# Editing a minibinder against pyridoxamine 5-phosphate oxidase

The surface covered by this binder, on a pyridoxamine 5-phosphate oxidase from Pseudomonadota, ran across a group of strands and over neighbouring loops to a helix. It mixed aromatic and aliphatic side chains with polar groups and exposed backbone. The 81-residue binder lay against it with three helices.

Target sequence: MITDEHLPALQGMFPSWITTVSNDGEPNTTVISQIWHVNDTEVALSFQFFNKTKKNISQNPFAFATITNPASFDAYTLELEYNRTESEGDLFDEMDMKLEAIASMSGMSGIFELRGADIYTVLSISKNNL

Starting binder: GEFELEEFKEKLLEILEETLRISFKKIPEFFDRKGGVKVSSSAAEKQFEKLYDQIRKLVEAFAKSGNIATMFIITSLMEDE

Here is the predicted structure of the unmutated complex.
């Protein structure tokens, strides 16, 4: 489902965004700093603090995201379903290390603490036509 | 120079706005189909306006600093609120 075409739009520093929804149908759209490629059918978002996105996926697991290739500006829509949170392991450690590396590059070492990797199943991915 | 950076900022915002409009048209149908909830057009429009404001601030922060890591840090702080 995720192919080499999509990879430049993942794991970069170019912002993405995600929409989630409450049980009452109240949407929340926000920028996200990082969306990680996990495997052919899964992506991960960083969980640092409880926020509206985290609250919403506990009520309704579906999410709608947009990722953008920073070189071509090709954009892709992802339909997602929250699956699980990993608070340890190789993916968690890699995400934690990258987040600290970015903070250090800006003179802000230790500003973020990763609480978990929120894993989503990719239900579909499609290229946006501009 | 400042003109080249301002032109880059304007072009980036134009592309992102177009991308957002394509995505936002699909949101009510997706959440009805998969999420089993009705998302009102007015609620979706408020989220579009919020997101565009976030992106404008990020692009301005990048333009002022010239540092993409600064944009990443600010993005991370916005998503935690």
């Amino acid at each position: 489902m995720i192919t080499d075409e999509h990879l430049p739009a993942l794991q970069g520093m170019f912002p993405s965004w995600i929409t989630t929804v409450s049980n009452d149908g109240e949407p929340n759209t926000t920028v996200i700093s990082q969306i990680w490629h996990v495997n052919d059918t899964e992506v991960a978002l960083s969980f640092q603090f409880f926020n509206k996105t985290k609250k919403n996926i506990s009520q309704n697991p579906f999410a709608f995201a947009t990722i953008t290739n920073p070189a071509s500006f090709d954009a892709y829509t992802l339909e997602l379903e929250y699956n699980r949170t990993e608070s340890e392991g190789d993916l968690f450690d890699e995400m934690d290390m990258k987040l600290e590396a970015i903070a250090s590059m800006s003179g802000m070492s230790g500003i973020f603490e990763l609480r978990g990797a929120d894993i989503y199943t990719v239900l579909s991915i499609s290229k946006n036509n501009l | 120079g400042e003109f080249e950076l301002e032109e880059f900022k304007e072009k980036l915002l134009e592309i992102l706005e177009e991308t957002l409009r394509i995505s936002f048209k699909k949101i009510p149908e997706f959440f009805d189909r998969k999420g089993g909830v009705k998302v009102s057009s007015s609620a979706a429009e408020k989220q579009f306006e919020k997101l565009y404001d976030q992106i404008r601030k990020l692009v301005e922060a990048f333009a002022k600093s010239g540092n993409i890591a600064t944009m990443f840090i600010i993005t991370s702080l916005m998503e935690d609120e």

All structures and outcomes below came from computational prediction, and none was measured in a laboratory. Each round edited the best design so far, called the reference, and was compared with it.

## Round 1: F24→I

Binder F24, in helix 1, rested against target T29. The F24→I variant was predicted to bind the target more avidly than the starting design, and became the reference.

Isoleucine only grazed T29, but binder S23 gained a hydrogen bond to target W17, and binder K26 met target T77 and E79. The smaller side chain may have let the helix settle differently, since its own contact did not explain the gain.

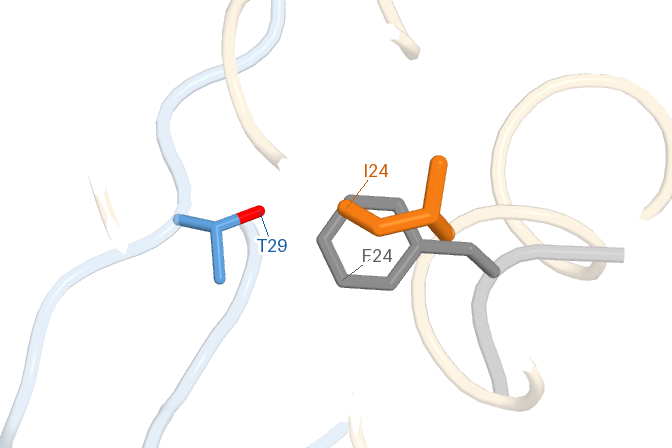
Binder F24→I beside target T29, with the old side chain gray, the new one orange and target residues blue. Throughout, dashed lines are the polar contacts of just the one model drawn; the text goes by what most predictions agree on, which may be fewer bonds.

## Round 2: I22→S, V37→I, A43→G, E79→Q

Binder I22 in helix 1 touched target N128, loop residue V37 touched target V21, A43 in helix 2 touched target P27, and E79 in helix 3 touched target F50. Introduced together, the edits produced a predicted loss in binding and were dropped.

Serine and glycine kept only glancing contacts. I37 additionally reached target N60, and Q79 hydrogen-bonded to target S33. Lost packing, or glycine's tendency to loosen a helix, may have outweighed these additions.

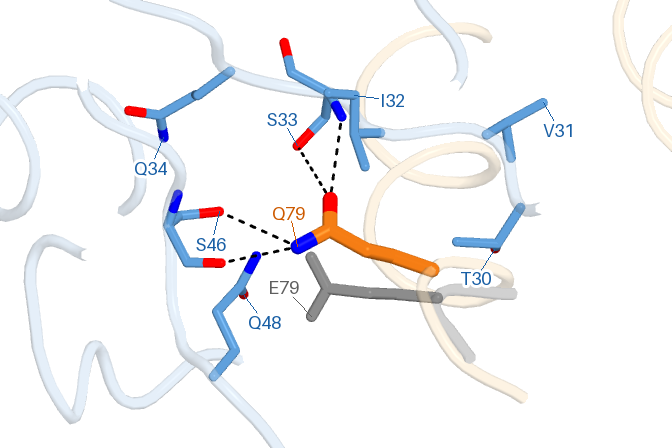
Binder E79→Q among target V31, I32, S33 and Q48.

## Round 3: T19→L

Binder T19, in helix 1, lay against target W17. If tested, T19→L was expected to come out level with the reference, so threonine stayed.

Leucine kept W17 and extended to target A75, N128 and L130. The site apparently had room for a larger hydrophobic group without rewarding it.

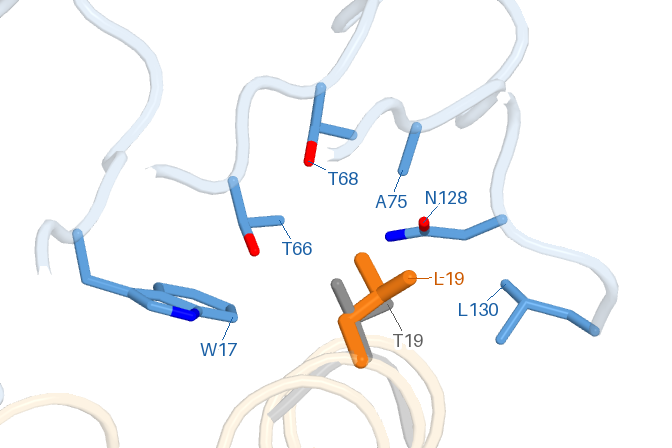
Binder T19→L near target W17, A75, N128 and L130.

## Round 4: K38→N

Binder K38, in the loop after helix 1, just brushed target G25. In the prediction, K38→N left the binder just as able to bind, and it was not kept.

Asparagine was equally peripheral, which probably explained why removing the charge mattered so little.

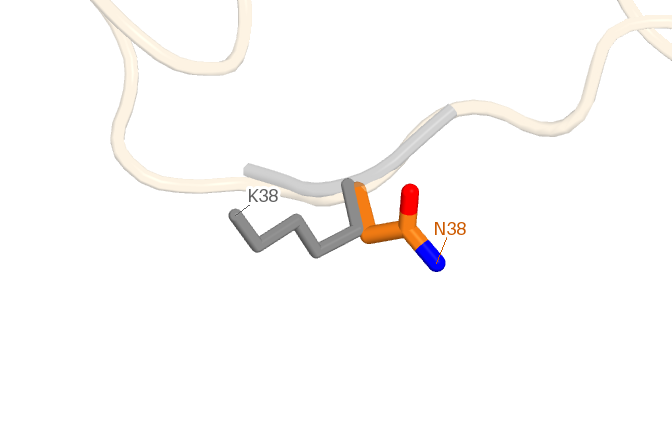
Binder K38→N, with no target residue near enough to be drawn.

## Round 5: Q54→Y, L58→K, M71→V, D80→E

Binder Q54 in helix 2 skimmed target V31, while L58 in helix 2 and M71 in helix 3 both covered target P15. Binder D80, near the chain's end, hydrogen-bonded to target N28, T53 and the backbone from N51 to T53. The variant was predicted to lose affinity and was set aside.

Y54 settled against V31, but K58 and V71 made no lasting contact. The longer E80 retained only packing against target F50 and a bond to the N51 backbone. Uncovering P15 and thinning the polar network were both plausible costs.

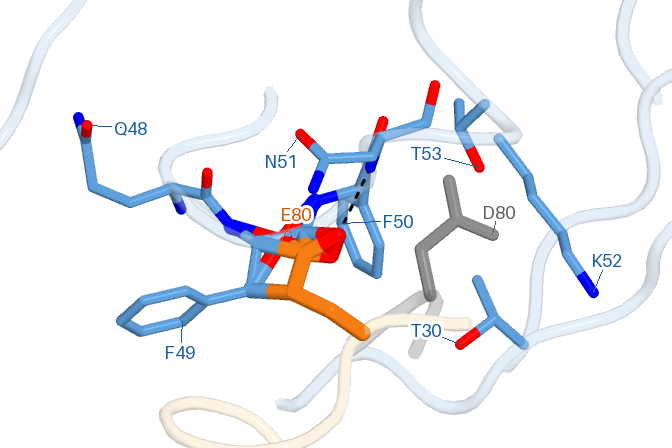
Binder D80→E beside target F50, N51, K52 and T53.

## Round 6: I27→L, F31→A, S76→K, E79→I

In helix 1, binder I27 touched target T19, P27 and F64, and binder F31 spanned target T19, T20, V21 and F64. In helix 3, binder S76 hydrogen-bonded to target S33 and touched F112, while binder E79 met target F50. With these edits, predicted binding suffered, and the reference stood.

L27 kept the same partners, and K76 added hydrogen bonds to target S46 and Q48. However, A31 scarcely reached V21, and I79 lost steady contact. Removing the ring from the strands was a likely cost, though lysine's charge beside hydrophobic target L99 and F112 could also have contributed.

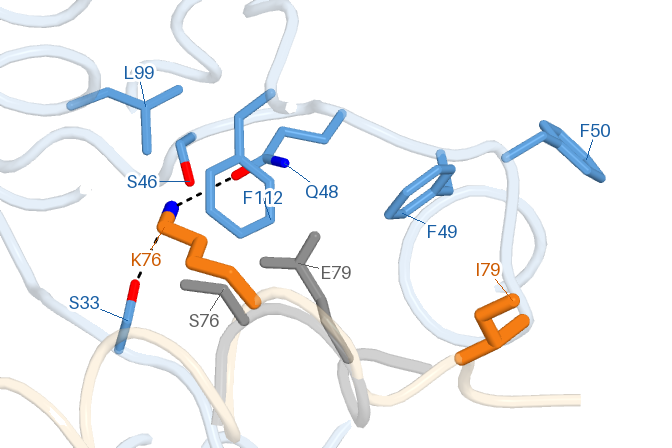
Binder S76→K and E79→I near target S33, S46, Q48, F50 and F112.

## Round 7: L12→F

Binder L12, in helix 1, lay against target F14 and F73. The L12→F variant was judged likely to bind about as well as the reference, so leucine remained.

The new ring met target T68 and F73, while binder F8 picked up target F14. Binder S23 lost its hydrogen bonds to target W17 and T66. The edit seemed to redistribute contacts without a net benefit.

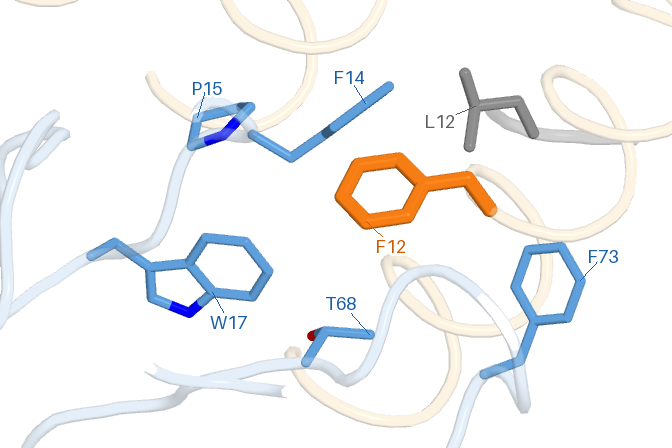
Binder L12→F near target F14, T68 and F73.

## Round 8: F30→V, Q47→M, F72→E, E79→A

Binder F30 in helix 1 covered target F62, A63, F64 and E79, and Q47 in helix 2 hydrogen-bonded to the backbone of target P27 and T29. In helix 3, binder F72 nestled among target M13, S33, Q34, L99 and I102, and binder E79 touched target F50. Introduced into the reference, the edits produced a large predicted loss in binding and were discarded.

V30 retained only F64, M47 packed without hydrogen bonds, and A79 hardly reached the target. E72 bonded to S33 and Q34 but placed a charge against target I102 and F112. Burying a carboxylate there was probably costly, although its share of the loss was not isolated.

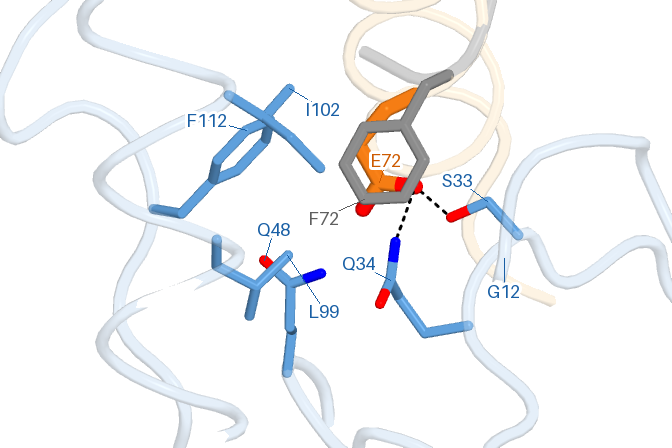
Binder F72→E among target S33, Q34, L99, I102 and F112.

## Round 9: I24→A, A44→H, F72→G, E79→D

Binder I24 grazed target T29, and A44 in helix 2 grazed target P27. Binder F72 occupied the pocket by target M13, L99 and I102, and binder E79 met target F50. If tested, this variant was expected to fall behind the reference, and it was dropped.

A24 lost contact, while H44 and D79 touched the target only lightly. Glycine left the pocket at position 72 nearly empty. As in round 8, losing that phenylalanine was a plausible cause among several.

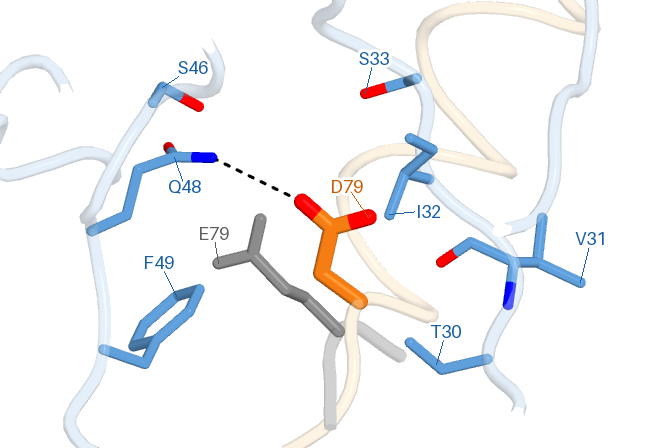
Binder E79→D near target V31, I32, S33 and Q48.

## Round 10: F30→V

Binder F30 lay across target F62, A63, F64 and E79. On its own, F30→V was predicted to leave the binder just as able to bind, and it was not adopted.

Valine touched only F64, and binder K26 lost its salt bridge to target E79. Binder F31 and K34 picked up target A63 and L123, respectively, perhaps compensating. This edit alone was therefore unlikely to explain round 8.

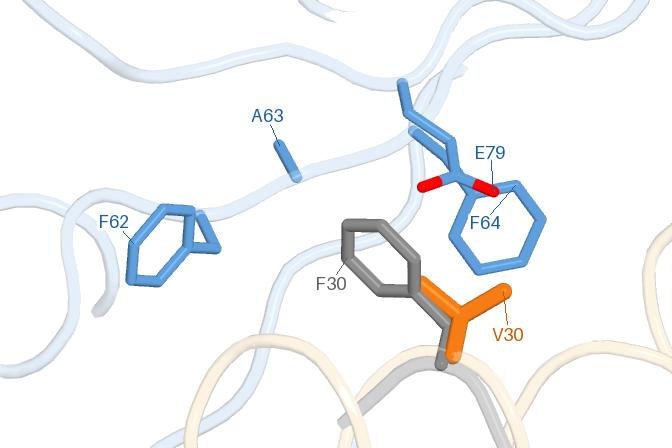
Binder F30→V beside target F62, A63, F64 and E79.

## Round 11: K26→N, F31→N, K50→S, F72→W

Binder K26 in helix 1 formed a salt bridge with target E79, and K50 in helix 2 hydrogen-bonded to target N28 and the T29 backbone. Binder F31 covered the strands at target V21 and F64, and binder F72 filled the pocket by target L99 and I102. The variant was predicted to lose a great deal of affinity and was rejected.

No reliable bound arrangement emerged, so new contacts could not be assigned. A polar group at 31, crowding at 72 and the loss of the lysines could each have contributed.

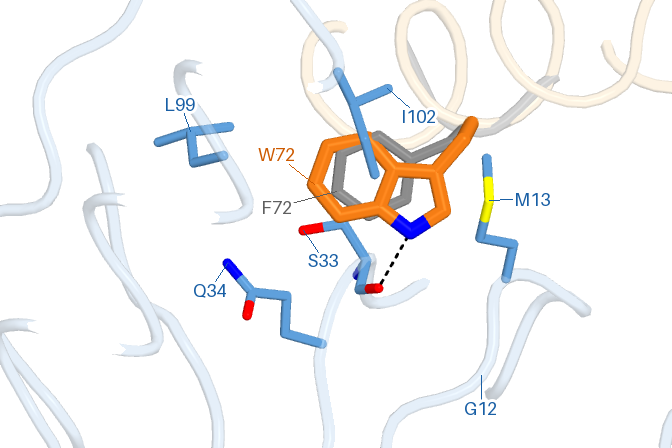
Binder F72→W with target M13, S33, Q34, L99 and I102.

## Round 12: L20→Y, F31→W, A43→Q, I68→V

Binder L20 in helix 1 touched target W17, and binder F31 spanned target T19 to V21 and F64. Binder A43 met target P27, and I68 in helix 3 met target M13. Predicted binding was essentially unaffected, and the reference was retained.

Y20 had no lasting contact, while Q43 and V68 kept their partners. W31 covered the old patch, reached target F62 and A63, and hydrogen-bonded to target N60. Set beside the alanine and asparagine variants, this suggested that position 31 suited a large aromatic group.

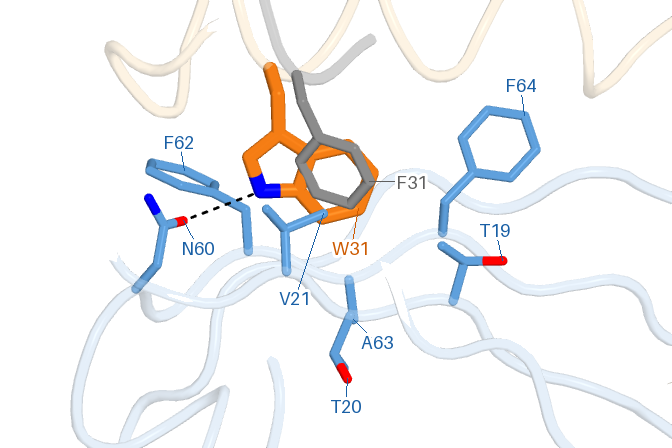
Binder F31→W over target T19, V21, N60, F62 and F64.

## Round 13: E79→Q

Binder E79, late in helix 3, rested against target F50. The E79→Q variant appeared likely to bind about as well as the reference, so glutamate stayed.

Glutamine lay against target I32 and hydrogen-bonded to the side chain and backbone of target S33. The charge thus seemed dispensable, and the loss in round 2 probably involved the other edits.

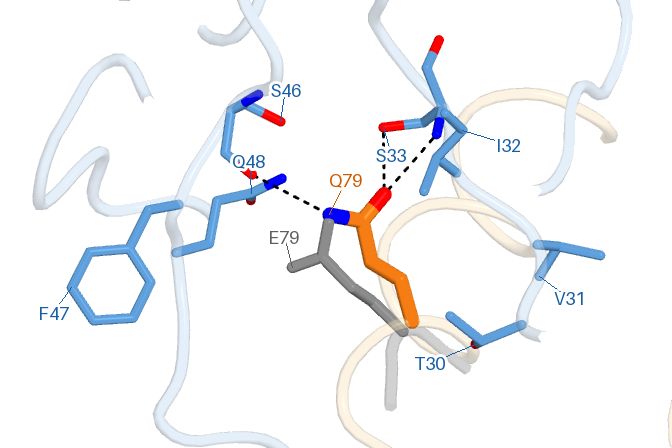
Binder E79→Q beside target I32, S33 and Q48.

## Round 14: E18→D, F30→L, L51→A, A69→I

In helix 1, binder E18 skimmed target L130, and F30 covered target F62 to F64 and E79. Binder L51 in helix 2 touched target W17 and T29 to V31, while A69 in helix 3 brushed target M13, I102, M105 and S106. Together, the edits produced no net change in predicted binding and were not kept.

D18 lost contact, L30 kept most of its partners, and A51 retained only T29. I69 settled against M13 and M105, so better packing there may have offset losses elsewhere.

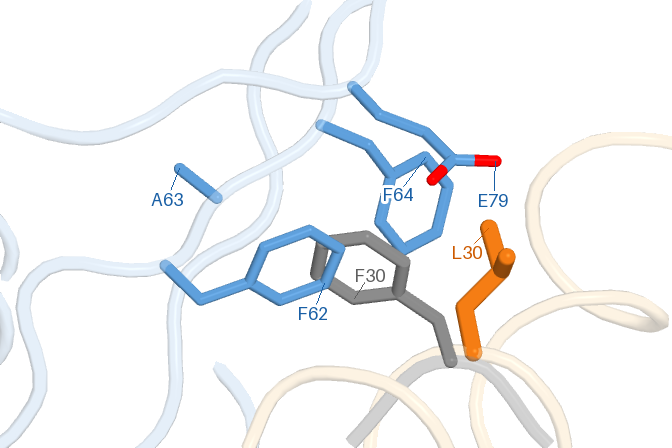
Binder F30→L beside target F62, A63, F64 and E79.

## Round 15: L12→F, I15→L, R21→D, S23→A

All these edits lay in helix 1. Binder L12 touched target F14 and F73, I15 touched target F73, R21 had no lasting contact, and S23 hydrogen-bonded to target W17 and T66. If tested, the variant was expected to come out ahead, and it became the reference.

F12 kept F73, L15 added target T68, and D21 still had no steady partner. A23 packed against target W17 and F64. Alanine favors helices and may have suited these aromatic neighbours better than a hydroxyl did. L12→F alone had been neutral, so the gain probably needed the other edits, but none could be singled out.

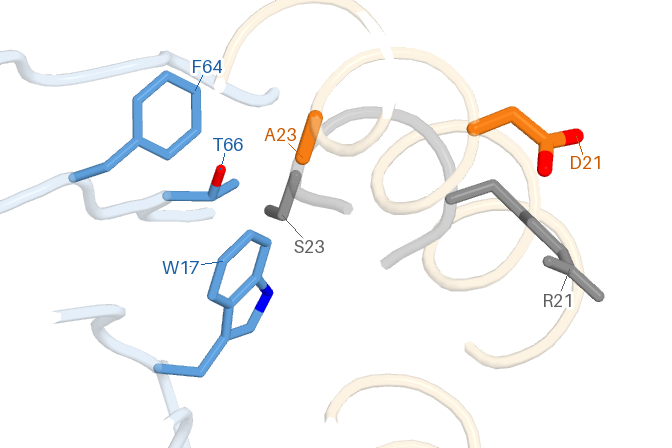
Binder S23→A and R21→D, with target W17, F64 and T66.

## Round 16: P28→V

Binder P28, within helix 1, made no lasting contact with the target. P28→V was predicted to leave the binder less able to bind, and proline stayed.

Valine also had no steady partner, so direct contacts did not explain the loss. Binder L15, T19 and L20 lost target T68, T66 and W17, respectively, although binder K50 gained hydrogen bonds. Proline may have supported a bend that fitted helix 1 to the target.

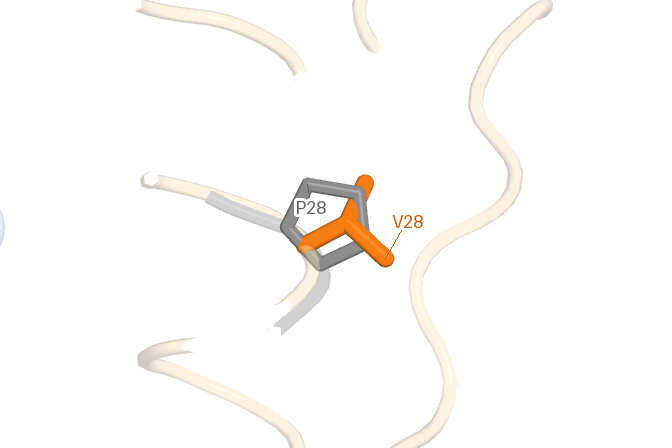
Binder P28→V, with no target residue within drawing range.

## The final design

The best design came from round 15 and carried L12→F, I15→L, R21→D, S23→A and F24→I. It was predicted to bind far better than the starting design, with a confidently modelled interface.

Final binder: GEFELEEFKEKFLELLEETLDIAIKKIPEFFDRKGGVKVSSSAAEKQFEKLYDQIRKLVEAFAKSGNIATMFIITSLMEDE

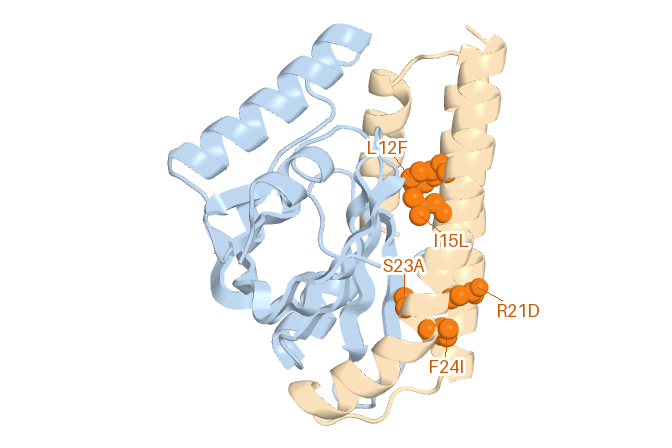
The whole final complex, with the target pale blue, the binder pale orange and side chains that differ from the start as orange spheres.

## What this target wants from a binder

The predictions favored a large aromatic residue at binder position 31, over target T19 to V21 and F64, and phenylalanine at 72, among target M13, L99 and I102. Variants with small or polar residues at either site, or tryptophan at 72, all fared worse, though always alongside other edits.

Along helix 1, the predictions favored isoleucine over phenylalanine at 24 and proline over valine at 28. They also favored a combination that included F12 and L15 against target F73 and A23 against target W17 and F64. The best design kept hydrophobic L58 and M71 over target P15, with polar Q47, S76 and D80 bonding to target T29, S33 and N51, respectively.

Binder positions 19, 30, 38 and 79 each tolerated a single edit without predicted benefit. The changes to avoid appeared to be emptying the aromatic sites, placing charge against hydrophobic patches, and assuming that a residue without target contacts was free to change.